Mutating a nanobody against a ribonuclease P protein

The target was the ribonuclease P protein component from Candidatus Moranbacteria.

Target sequence: MLPRKNRLLLLKDFEEIRRAGYFFSSGYIALKTKKNTGQASRFGFSIGIKFSSKAVERNRLKRQLREIIRKNINKIKTGQDTVIFVNKTKEKEFSSEKLETDLFSALKKARLIISIK

Starting nanobody, numbered sequentially along the chain: EVQLVESGGGLVQAGDSLRLSCTASGRTSSIHAVAWFRQAPGKEREFVSVILLNFDLTDYADSVRGRFSISADSAKNTVYLQMNSLKPEDTAVYYCAVAVGSEGRYGPDEDNYDHWGQGTQVTVSS

This is the structural model for those sequences.
């Protein structure tokens, strides 16, 4: 379960991040990100009826993405608010491996992965 | 190879609406994002709007947010820019640009885009 300090919850915060300058995408994942004034990075998910009319499908995808982030939170840069979007697709089930690959490729393009060199 | 044709420019009065079209031909299945930029006389070309086609995600420059709307008709390989409540400051040559590929960064930088149209003039009189 993703801790509350890492959750983006308010509509106004989503709107502020959507005004950020760049989309970053890879495969099924796109995202926008913006520096915040706190210490913890926060994550939100824009997965609505346009993706699926079925709440069980939307909630399953959100749980998969939250778990991927929770397990890897120490590899992700702090101090950023990020909104995650998913490609419109006929497929409503995704392997956790594919989601993780696409999410981390997009995060890396956004320079949100901590570099260990 | 991708070719782009813009249309819909013209002379209008302040407060009027105008719809621009950008129609793509060639290897259009590789197009991932489409953007509009504009260049006023004596000024740098600036970002107006972008759409990520497979996500149906859009964004706008602050100067046009709420007045302009970008949309796509995939059956026609066409992206539209609906421009409402036009101001003299919107006078410019408008360019469409596309990014090809399956991943990347998409936003206000011209370097994000691989192919460009020749532009269509929009003139807004007071």
């Amino acid at each position: 379960m993703l801790p509350r300090k890492n959750r983006l919850l308010l509509l106004k915060d989503f709107e502020e991040i959507r005004r950020a300058g760049y989309f970053f995408s890879s495969g099924y994942i796109a995202l926008k990100t913006k520096k915040n004034t706190g210490q913890a990075s926060r994550f939100g998910f824009s997965i609505g009826i346009k993706f699926s009319s079925k709440a069980v499908e939307r909630n399953r995808l959100k749980r998969q993405l939250r778990e991927i982030i929770r397990k890897n939170i120490n590899k992700i840069k702090t101090g950023q608010d990020t909104v995650i979007f998913v490609n419109k697709t006929k497929e409503k089930e995704f392997s956790s491996e594919k989601l993780e690959t696409d999410l981390f490729s997009a995060l890396k393009k956004a320079r949100l992965i901590i570099s260990i060199k | 190879e991708v070719q782009l044709v813009e249309s819909g420019g013209g002379l209008v009065q302040a407060g009027d609406s105008l719809r621009l079209s950008c129609t793509a031909s060639g290897r259009t299945s590789s197009i991932h994002a489409v953007a509009w930029f504009r260049q006023a006389p004596g000024k740098e070309r600036e970002f107006v709007s972008v759409i990520l086609l497979n996500f149906d995600l859009t964004d706008y420059a602050d100067s046009v947010r709420g007045r302009f709307s970008i949309s796509a008709d995939s059956a026609k390989n066409t992206v539209y820019l609906q421009m409402n409540s036009l101001k003299p400051e919107d006078t410019a040559v408008y360019y469409c640009a596309v990014a090809v590929g399956s991943e990347g960064r998409y936003g206000p930088d011209e370097d994000n885009y691989d192919h460009w149209g020749q532009g269509t003039q929009v003139t807004v009189s007071s």

All structures and effects on binding were computed rather than measured, and they may be mistaken.

The first step introduced P108Y in the nanobody's CDR3, and predicted binding was weaker. The proline had rested against target G21 and Y22. Tyrosine kept only the Y22 contact, and the neighboring binder residue D109 lost its hydrogen bond to Y22. The compact proline ring probably suited this target loop better. The starting design remained the running best.

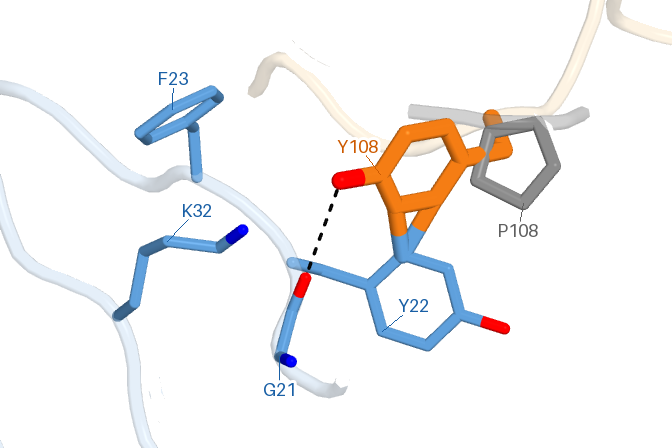
P108Y is shown near target G21, Y22, F23 and K32, with the old side chain gray, the new one orange and the target blue. Here and below, any dashes link polar atoms that lie close in one sampled model; a bond that most other predictions lack is treated as absent in the text.

The next step combined L57Y in CDR2 with E103W in CDR3. Predicted binding was much weaker. L57 had lain against target F23 and F85, while E103 had formed hydrogen bonds with target S26 and S105 and a salt bridge with K109. The double mutant could not be placed reliably on the target, so neither mutation could be blamed alone, and both were dropped.

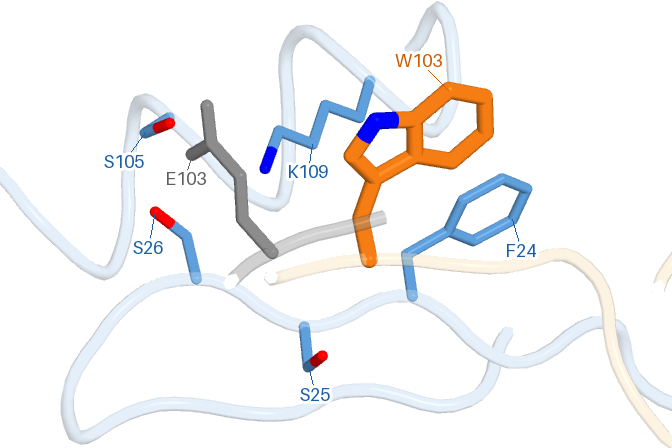
E103W is shown with target F24, S25, S26, S105 and K109.

L52Y, in CDR2, was predicted to be very harmful. Leucine had made a nonpolar contact with target F23, whereas the tyrosine variant yielded no trustworthy model of the complex. The larger ring may not have fitted beside F23. Leucine stayed.

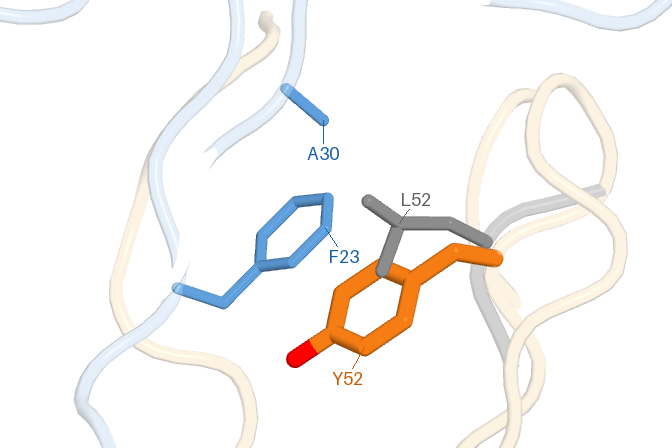
L52Y is shown beside target F23 and A30.

With N54A, also in CDR2, predicted binding was stronger. Both residues made the same main-chain hydrogen bond with target K88, which did not require the asparagine side chain. The contacts did not explain the gain, but this variant became the running best.

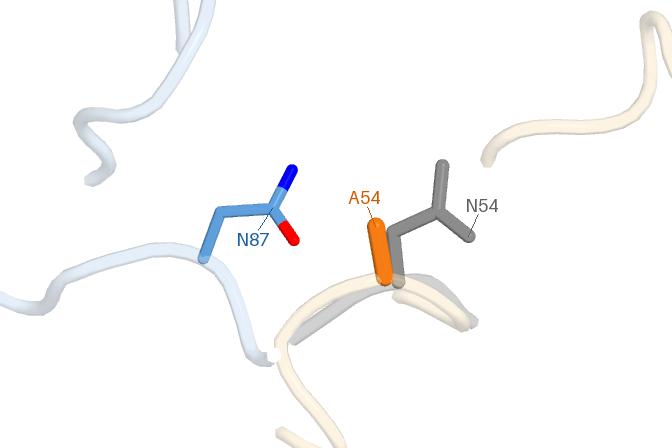
N54A is shown near target N87.

V50Y, in CDR2, made predicted binding far weaker. Valine had only grazed target F23. Tyrosine pressed against it, and binder R105 gained a hydrogen bond to target Y22. These added contacts did not account for the loss, though the bulky ring may have strained its surroundings. The mutation was discarded.

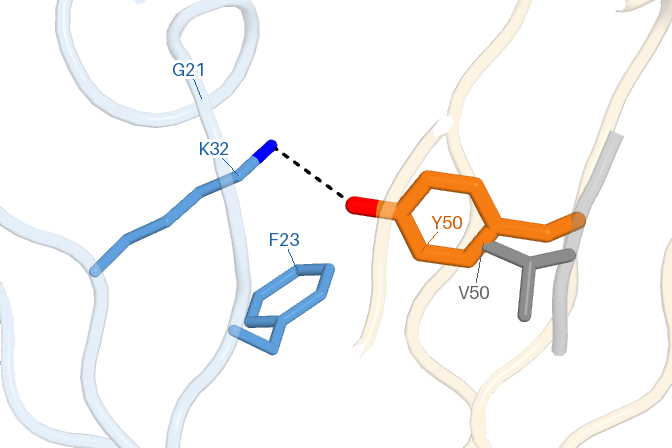
V50Y is shown with target G21, F23 and K32.

The CDR2 mutation L57S was predicted to be strongly harmful. Serine still touched target F23 and F85, as leucine had. A small polar side chain, however, would cover less of these aromatic rings, which probably explained the result. Leucine was retained.

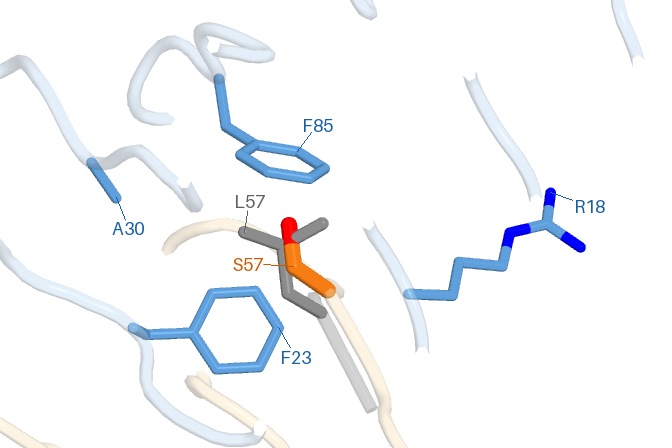
L57S is shown among target R18, F23, A30 and F85.

After R105L in CDR3, predicted binding was much weaker. Leucine lay against target Y22 and F24 just as arginine had, and binder D56 gained a salt bridge with target K88. Nothing in these contacts explained the decline, and the running best was unchanged.

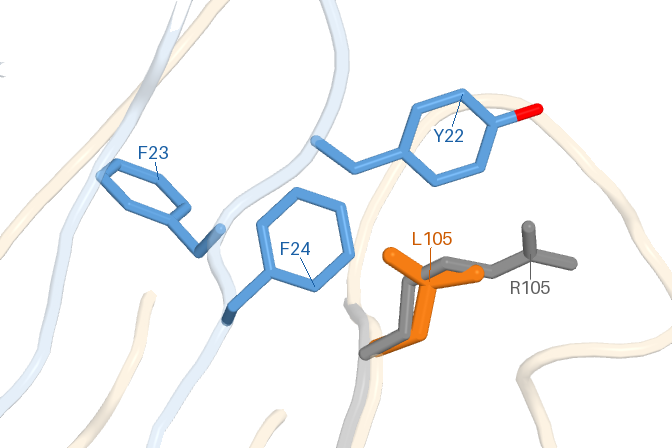
R105L is shown against target Y22, F23 and F24.

F55L in CDR2 and G107E in CDR3 were tested together and predicted to be very harmful. F55 had nestled among target S25, Y28, I29, A30, F85, V86 and N87, while G107 had brushed G21 and Y22. No dependable binding arrangement emerged for the variant. Leucine may have underfilled the broad F55 site, or glutamate may have crowded the space beside glycine. Neither mutation was kept.

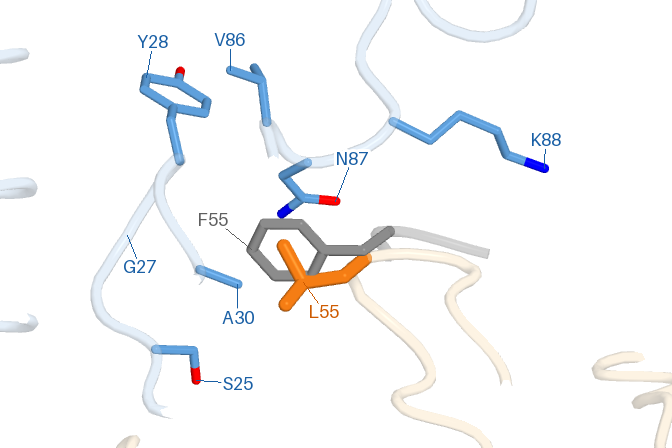
F55L is shown with target S25, G27, Y28, A30, V86, N87 and K88.

Pairing F55Q with R105F also gave far weaker predicted binding. The model could not settle on a complex once the aromatic ring at position 55 and the arginine lying over target Y22 and F24 were both replaced. Polar glutamine was plausibly a poor match for the largely nonpolar F55 site, but its effect was not isolated. The pair was rejected.

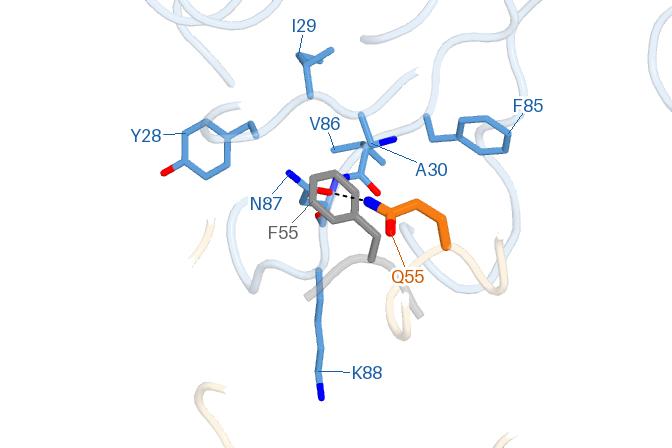
F55Q is shown with target Y28, I29, A30, F85, V86, N87 and K88.

E103G, in CDR3, was predicted to be helpful. Glutamate had made a hydrogen bond to target S26 and a salt bridge with K109, whereas glycine only skimmed S25, S26 and K109. Meanwhile, the backbone of binder G104 gained a further hydrogen bond to S25, and binder D56 formed a salt bridge with target K88. Glycine's small size and flexibility may have let the loop settle against the target strand, outweighing the lost charge pair. The mutation joined N54A in the running best.

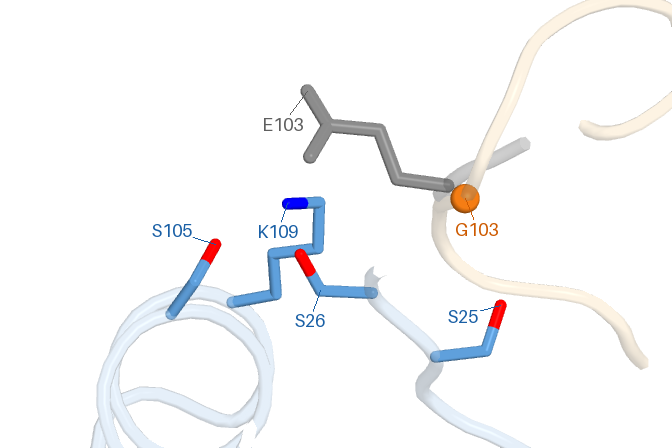
E103G is shown near target S25, S26, S105 and K109.

With R105V and Y106H together in CDR3, predicted binding was stronger. Valine kept arginine's contact with target F24 but not with Y22. Histidine preserved tyrosine's main-chain hydrogen bond with target F23, and added contacts with F23 and F24 and a hydrogen bond to S25. Elsewhere, binder F55 lost contact with S25, P108 lost contact with G21, and D109 lost its hydrogen bond to Y22. Histidine's compact, polar ring may have suited this mixed aromatic and polar surface, although the credit could not be divided. Both mutations entered the running best.

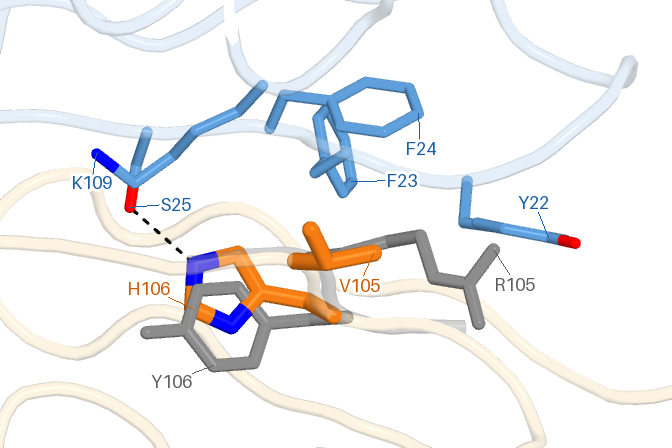
Y106H and R105V are shown with target Y22, F23, F24, S25 and K109.

The combination of F55Y and G107H was predicted to be severely harmful. F55 had still occupied its site between target Y28 and N87, and G107 had lightly touched Y22, but the variant had no reliable modelled position on the target. Either the added hydroxyl or the histidine ring could have been hard to accommodate. Both were dropped.

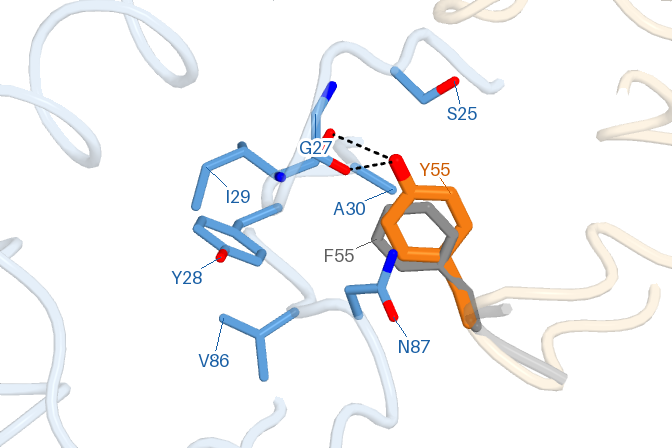
F55Y is shown with target S25, G27, Y28, I29, A30, V86 and N87.

D59S, in CDR2, left predicted binding weaker. Aspartate had touched target F23 and formed a salt bridge with K32. Serine kept the F23 contact and made hydrogen bonds to K32 and the backbone of G21, while binder D56 and H106 lost packing against target K88 and F24, respectively. Neutral hydrogen bonds apparently did not replace the charge pair, and aspartate stayed.

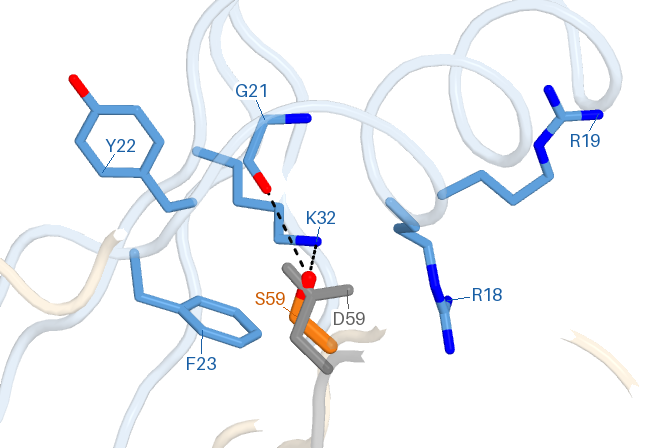
D59S is shown with target R18, R19, G21, Y22, F23 and K32.

When G103W was tested in CDR3, predicted binding was far weaker. Tryptophan leaned on target S26 and K109, which glycine had hardly reached. However, binder G104 lost the additional hydrogen bond to target S25, and H106 lost contact with F24. The large ring probably displaced the loop from the strand, and glycine was kept.

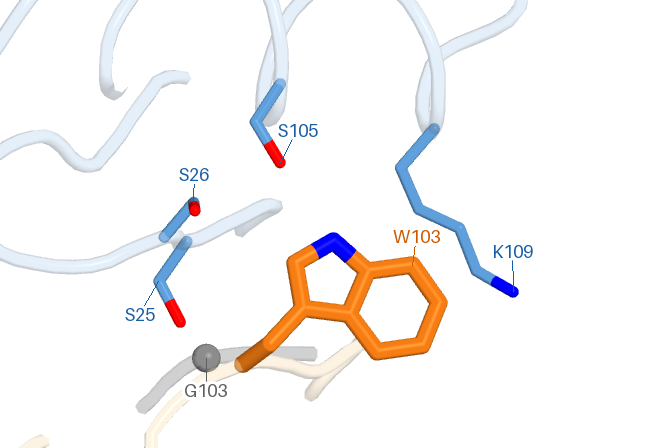
G103W is shown near target S25, S26, S105 and K109.

The CDR3 mutation S102E was predicted to be harmless but no real help. Glutamate preserved serine's main-chain hydrogen bond with target G27, and binder F55 regained contact with target S25. The backbone seemed to matter more here than the side chain. The running best kept serine.

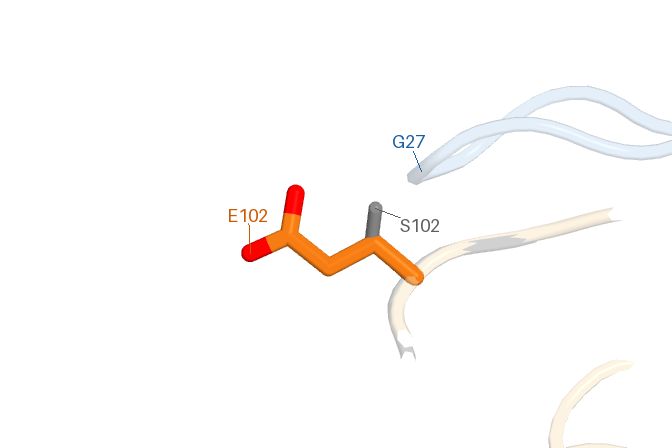
S102E is shown beside target G27.

V105T, in CDR3, left predicted binding essentially unchanged. Threonine has nearly the same branched shape as valine and sat against target F24 in its place, suggesting that a hydroxyl was tolerated there. Valine remained in the running best.

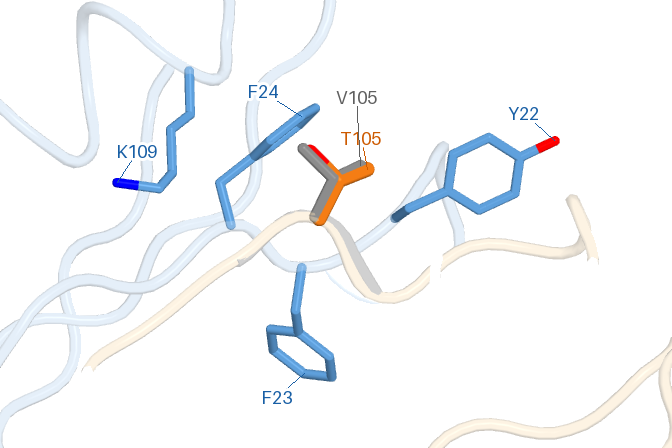
V105T is shown with target Y22, F23, F24 and K109.

G103D, in CDR3, was predicted to be very harmful. Aspartate made closer contact with target S26 than glycine had, but formed no salt bridge with K109. Binder F55 regained contact with S25, yet S102 lost its main-chain bond with G27, and H106 lost its packing against F23 and its hydrogen bond to S25. Even a short side chain apparently disturbed the loop, without the compensating charge pair that glutamate had offered. The mutation was discarded.

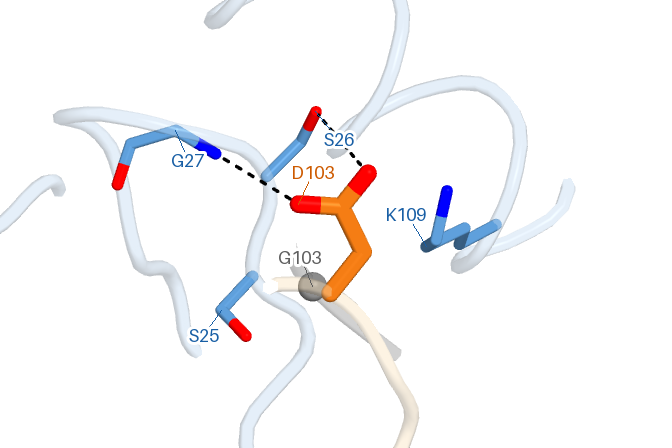
G103D is shown near target S25, S26, G27 and K109.

The best design overall carried N54A, E103G, R105V and Y106H. Its interface was modelled with confidence, and its predicted binding was much stronger than that of the starting nanobody.

Final sequence: EVQLVESGGGLVQAGDSLRLSCTASGRTSSIHAVAWFRQAPGKEREFVSVILLAFDLTDYADSVRGRFSISADSAKNTVYLQMNSLKPEDTAVYYCAVAVGSGGVHGPDEDNYDHWGQGTQVTVSS

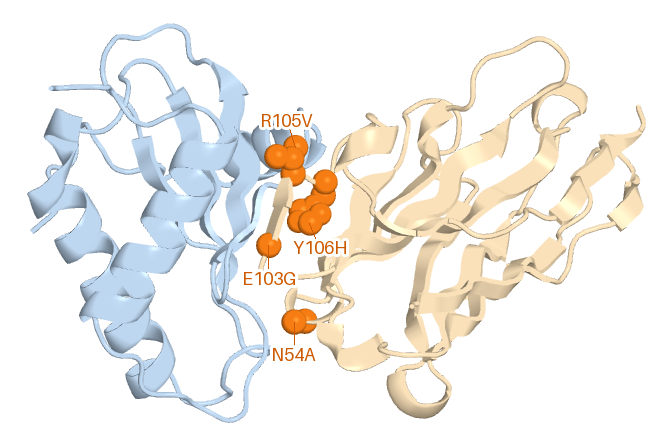
The whole final complex is shown with the target pale blue, the binder pale orange and the side chains that differ from the start as orange spheres.

For this target, the predictions favored a CDR2 that covered nonpolar surface. Binder L52 and L57 met target F23, with L57 also reaching F85, and F55 filled the site formed by target Y28 to A30 and F85 to N87. Every variant lacking F55 fared badly, though each carried a second mutation. Alanine was preferred to asparagine at position 54. Acidic side chains complemented the nearby lysines, with binder D59 pairing with target K32, and D56 with K50 and K88.

In CDR3, the predictions favored main-chain hydrogen bonds from binder positions 102, 104 and 106 to target G27, S25 and F23. Glycine served best at 103, valine or threonine at 105 alongside histidine at 106, and proline at 108. They disfavored tyrosine at 50, 52 or 108, serine at 57 or 59, tryptophan or aspartate at 103, and leucine at 105, which was tested only beside Y106. Added side-chain contact did not help where it came at the expense of the loop's hydrogen bonds to the target.